The target was gamma-aminobutyric acid receptor-associated protein-like 3, a member of the ATG8 family. Its site was an exposed strand edge, flanked by helices that mixed hydrophobic and charged side chains.

Target sequence: MKFQYKEVHPFEYRKKEGEKIRKKYPDRVPLIVEKAPKARVPDLDRRKYLVPSDLTDGQFYLLIRKRIHLRPEDALFFFVNNTIPPTSATMGQLYEDSHEEDDFLYVAYSNESVYGK

Starting minibinder, 73 residues: MSEPEKMMEEAYEETLEAIKNEGLTKEEAEQQFKAALAVMVDEDDEEEYDAQDRIYKRYVKRFNKALKEIFGQ

The two are predicted to dock like this:
Amino acid sequence: MKFQYKEVHPFEYRKKEGEKIRKKYPDRVPLIVEKAPKARVPDLDRRKYLVPSDLTDGQFYLLIRKRIHLRPEDALFFFVNNTIPPTSATMGQLYEDSHEEDDFLYVAYSNESVYGK
Amino acid sequence: MSEPEKMMEEAYEETLEAIKNEGLTKEEAEQQFKAALAVMVDEDDEEEYDAQDRIYKRYVKRFNKALKEIFGQ
Repeated sequence: MKFQYKEVHPFEYRKKEGEKIRKKYPDRVPLIVEKAPKARVPDLDRRKYLVPSDLTDGQFYLLIRKRIHLRPEDALFFFVNNTIPPTSATMGQLYEDSHEEDDFLYVAYSNESVYGK
Repeated sequence: MSEPEKMMEEAYEETLEAIKNEGLTKEEAEQQFKAALAVMVDEDDEEEYDAQDRIYKRYVKRFNKALKEIFGQ
């Protein structure tokens, strides 16, 4: 998946940031959250999130909907590793399974149920 | 009041109100409040991380005390 955070920052920079966050805040996981390509949803004003490890995907979903001001009828989908994560999975579980080598978990969001469409 | 502080105060009040009006269990209230603990930061702003973490820890203590008074735990 494509992320602007990776395009703007070299790996060494991202790894240093990810390691620092994990060491200082062990009960939280660092996320990079960006709009999927071609998605027709508002942008977030922030891309870096530090969330409690026991926060569920479903809870984070509701938070993001509120942040981008979606109406109840508007669709929203998350993608981790090109897959829609289970709503009951915790951010800590997703992080452990799917964090990248820079120690960030990358999450894309879209109004479409297929990444990049 | 800072934006993170306003968010935490709103989450605190809304959760306590939901306990009274909707009859949330302790576990349901804890889950509802937890979503407010997400930190949003500009890149490379370590001071913003620390400031939000201090606010959130204060509200977690306050919230846990309130739950103990309500549910007796």

All structures and outcomes here were computed, and experiments might show otherwise.

At the start, binder V39 and V41 paired through their backbones with target L50 and K48. The binder's second helix lay by target D54 and Q59, and its third faced target I21, K24, Y25 and R28. Each step edited the best design so far, and only edits that improved on it were carried forward.

With K34→A in the second helix and D50→T in the third, the complex was predicted to form less readily. Binder K34 had made a salt bridge with target D54, while binder D50 had engaged target K24 and Y25. Both charges were gone, and the variant could not be placed reliably.

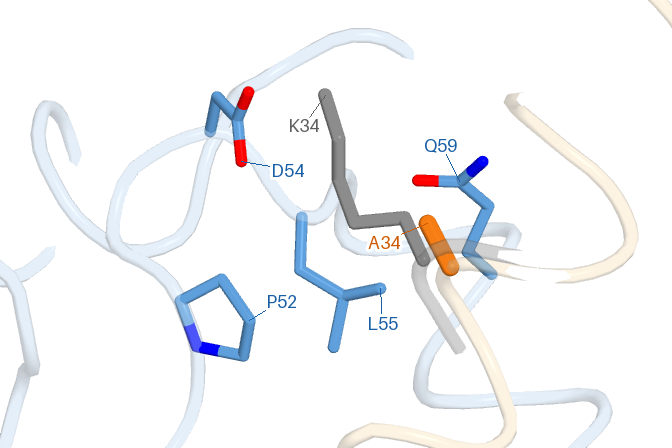
K34→A, with the old side chain gray, the new one orange, and target P52, D54, L55 and Q59 blue. Throughout, dashed lines are the polar contacts of just the one model drawn; a bond that most other predictions lack is treated as absent in the text.

The V41→Q variant, modelled on the target, seemed no different as a binder. This strand position lost its backbone hydrogen bond and most of its packing with target K48. New hydrogen bonds from binder Q31 to target D54 and T56 may have compensated.

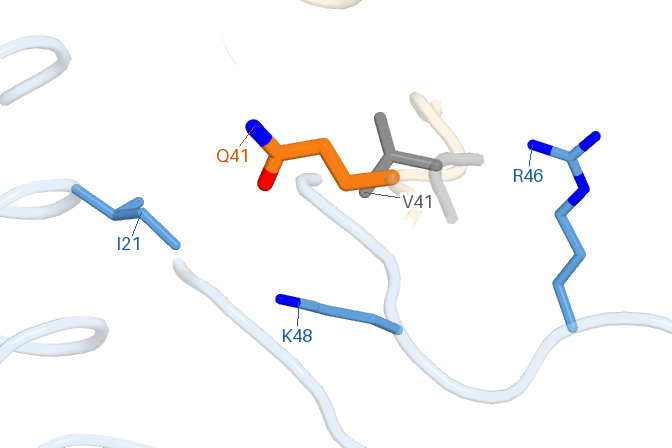
V41→Q beside target I21, R46 and K48.

L37→N, in the loop before the binder's strand, left the predicted interaction about as strong. Asparagine kept the backbone hydrogen bond to target R28 and the packing against target P52. It added another hydrogen bond to that arginine, without evident benefit.

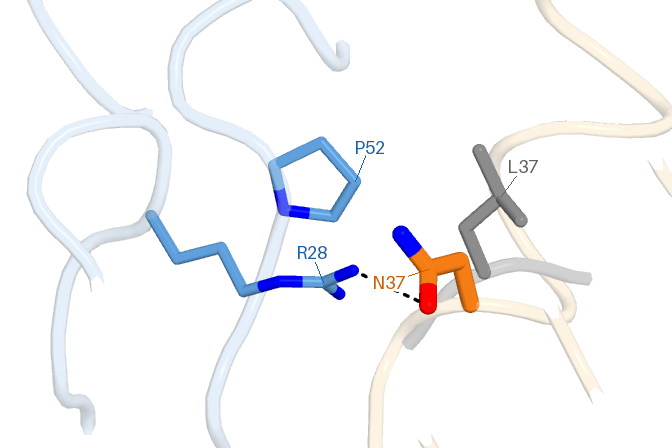
L37→N with target R28 and P52.

For D44→Y with E46→Q, the prediction was a probable loss in affinity. Binder D44, in the loop after the strand, had hydrogen-bonded to target Y13, and binder E46, in the third helix, had paired with target K24. No dependable pose emerged to show which edit mattered.

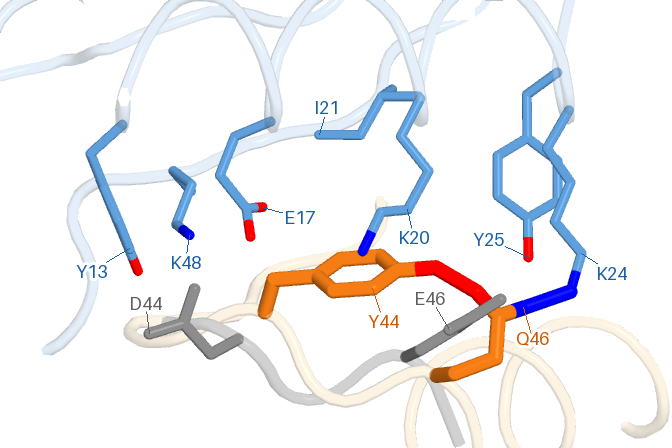
D44→Y and E46→Q near target Y13, E17, K20 and K24.

In the variant with A38→V and V39→I, predicted recognition of the target was greatly improved. Alanine in the binder's loop had only grazed the surface, whereas valine packed against target Y49, V51 and L63. Isoleucine kept the backbone pairing with target L50 and added packing against it and target R28. The larger branched side chains probably buried more nonpolar surface, though neither was tested alone. This became the best design so far.

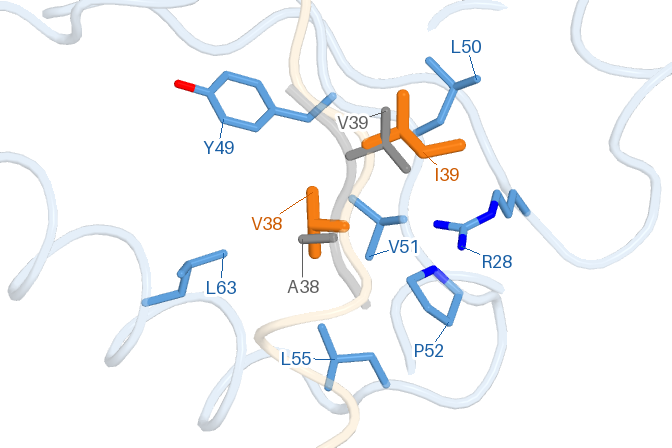
A38→V and V39→I against target R28, Y49, L50, V51 and L63.

When the binder took V41→K and D42→W, its complex was expected to form far less readily. Binder V41 had rested against target K48, while binder D42 by now only skimmed target D45, R46 and R47. Charge repulsion or tryptophan's bulk could have been responsible, but the pose was too uncertain to tell.

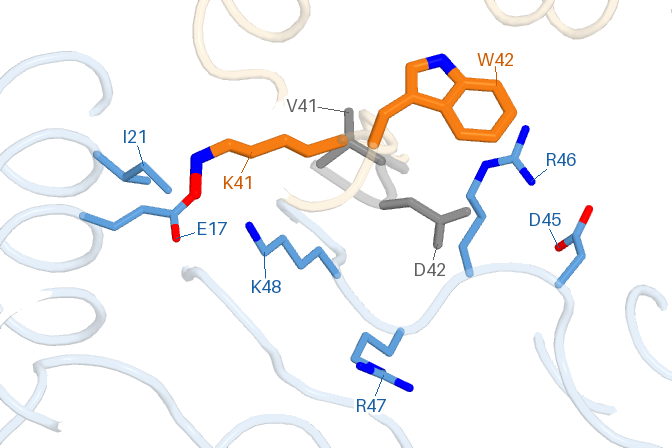
V41→K and D42→W near target D45, R46, R47 and K48.

Modelled with M40→E in the strand and Y49→W in the third helix, the design seemed to bind about as well. Glutamate gave up packing on target L63 but formed a salt bridge with target R67. Tryptophan still covered target I21, Y25 and L50, and also reached K48. Gains and losses may have cancelled.

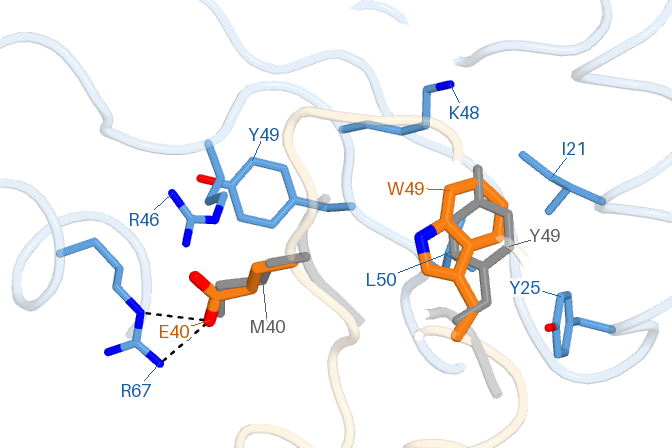
Binder M40→E and Y49→W with target I21, Y25, L50 and R67.

After D44→N and Y49→L, the computed strength of the interaction was essentially undisturbed. Asparagine lost the hydrogen bond to target Y13 and the salt bridge with target K48, and leucine scarcely reached target Y25. Relief of the repulsion between binder D44 and target E17, along with new packing of binder V41 on target L50, may have offset this.

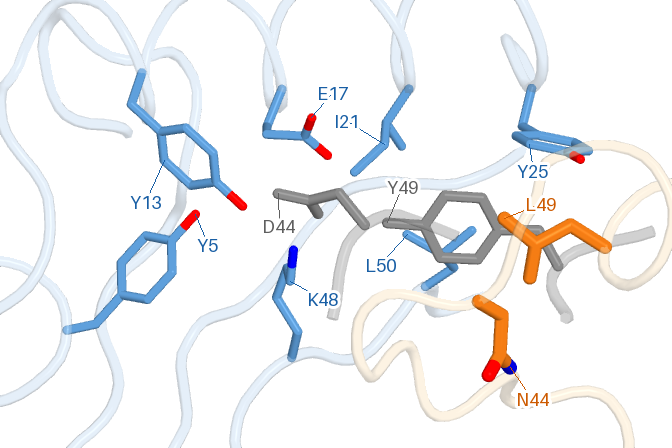
Binder D44→N and Y49→L with target Y13, E17, Y25 and K48.

The prediction for A35→Y with E46→P pointed to a large loss in affinity. Tyrosine in the second helix reached target L63, but nearby binder K34 and L37 lost contacts with target P52 and R28, respectively, suggesting crowding. Proline removed the salt bridge to target K24 and may also have altered the third helix.

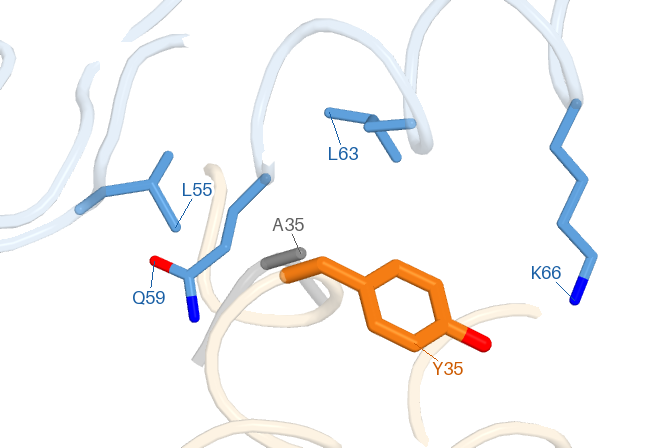
A35→Y near target L55, Q59, L63 and K66.

With V38→L and I39→N, modelled recognition was far poorer than in the best design so far. The old pair had packed against target R28, Y49, L50, V51 and L63, and the new pair gave no trustworthy placement. Leucine may have had an unsuitable shape, or asparagine may have been too polar.

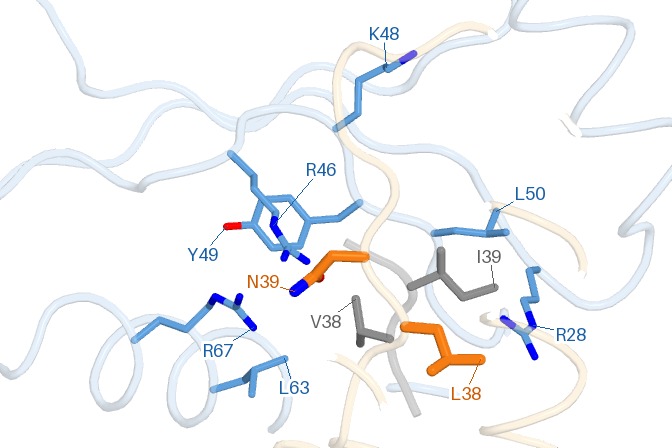
V38→L and I39→N with target R28, Y49, L50 and L63.

With M40→Y alone, the complex was predicted to form much less readily. Tyrosine kept the packing on target R46, Y49 and R67 and hydrogen-bonded to the last, but lost target L63. Glutamate had lost that contact too in a neutral double edit, so the ring's rigid bulk was perhaps the greater problem.

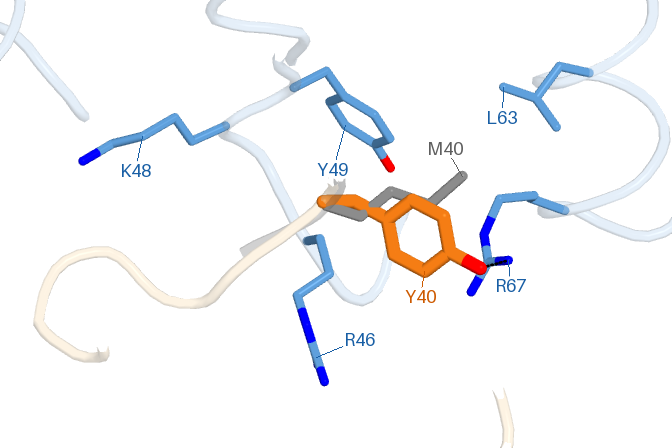
M40→Y among target R46, Y49, L63 and R67.

The L37→Q variant, modelled in the complex, seemed a stronger binder and became the best design so far. Both residues made the same backbone hydrogen bond to target R28, so the contacts did not explain the gain.

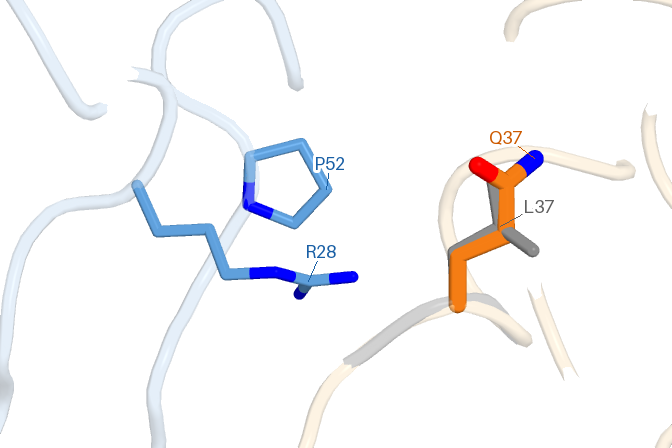
L37→Q beside target R28 and P52.

E48→L, in the third helix, undermined the predicted interaction. Binder E48 had formed a salt bridge with target R46, whereas leucine found no lasting partner. The missing charge pair was the likely cause.

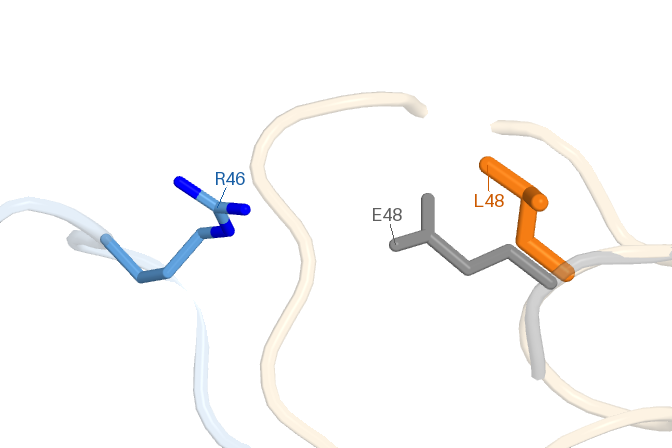
E48→L with target R46.

For Q31→R with K34→R, both in the second helix, the prediction was a probable gain in affinity. Binder R31 kept a hydrogen bond to the backbone of target D54 and now packed against that residue, leaving target L55, T56 and Q59. Binder R34 retained the salt bridge to target D54 and the packing on P52. Added positive charge beside the aspartate may have helped, and the pair was carried forward.

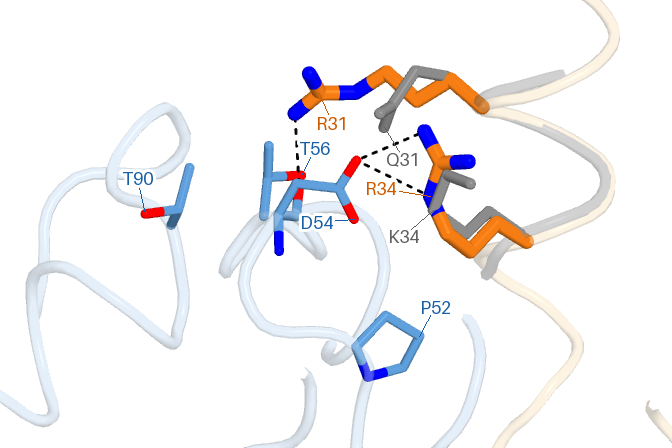
Q31→R and K34→R near target P52, D54, T56 and T90, with the old binder laid onto the new pose.

In the variant with D44→A and D53→R, computed recognition was far poorer. Alanine lost the polar contacts with target Y5, Y13 and K48. Arginine, in the third helix, still packed on target Y25, but reversed a charge that had paired with target R28 at the start. Since D44→N had been tolerated in another pair, alanine could not be assumed responsible.

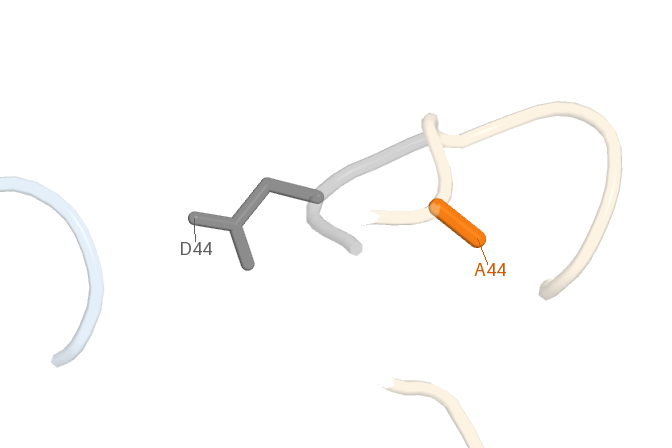
D44→A, with the old binder laid onto the new pose and no target residue close enough to draw.

Given V38→H and D53→V, the binder was expected to form its complex far less readily. Histidine touched target V51 and L63 but lost target Y49, while the new valine still lay against target Y25. Binder R31 also let go of target D54. A polar ring in a hydrophobic site was a plausible cause, as was the missing negative charge.

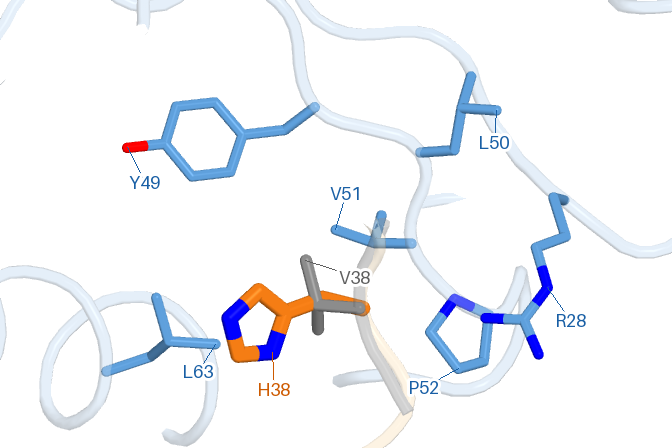
V38→H with target Y49, V51, P52 and L63.

The best design overall came from the Q31→R and K34→R step and also carried L37→Q, A38→V and V39→I. It ranked far above the start, with a confidently predicted interface.

Final sequence: MSEPEKMMEEAYEETLEAIKNEGLTKEEAERQFRAAQVIMVDEDDEEEYDAQDRIYKRYVKRFNKALKEIFGQ

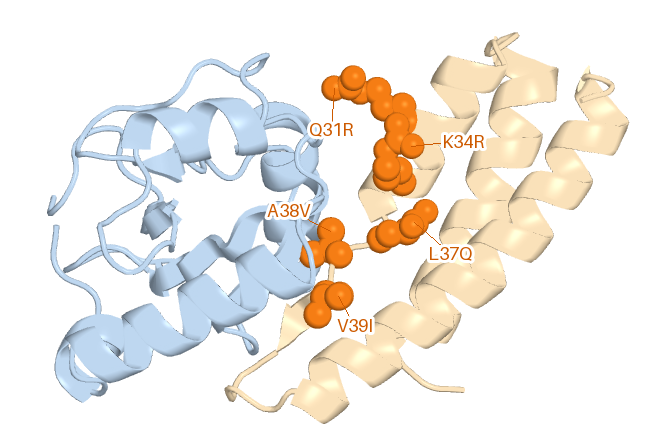
The final complex, with the target pale blue, the binder pale orange, and side chains that differ from the start as orange spheres.

The predictions favored a binder strand paired with target K48 and L50 and anchored by branched hydrophobic side chains: binder V38 against target Y49, V51 and L63, and binder I39 against target R28 and L50. Beside them, they preferred glutamine at binder position 37 and flexible methionine over tyrosine at 40.

Around this core they favored complementary charge, with binder arginines at 31 and 34 beside target D54, and acidic residues at binder positions 46, 48 and 50 toward target K20, R46 and K24. Binder D44 and Y49 made extensive contacts yet tolerated a joint change to asparagine and leucine. The clearest edits to avoid were M40→Y and E48→L. On the less direct evidence of paired edits, the predictions also disfavored larger residues at binder position 38, a polar one at 39, lysine at 41, aromatic bulk at 35, 42 or 44, and removal of the third helix's acidic side chains.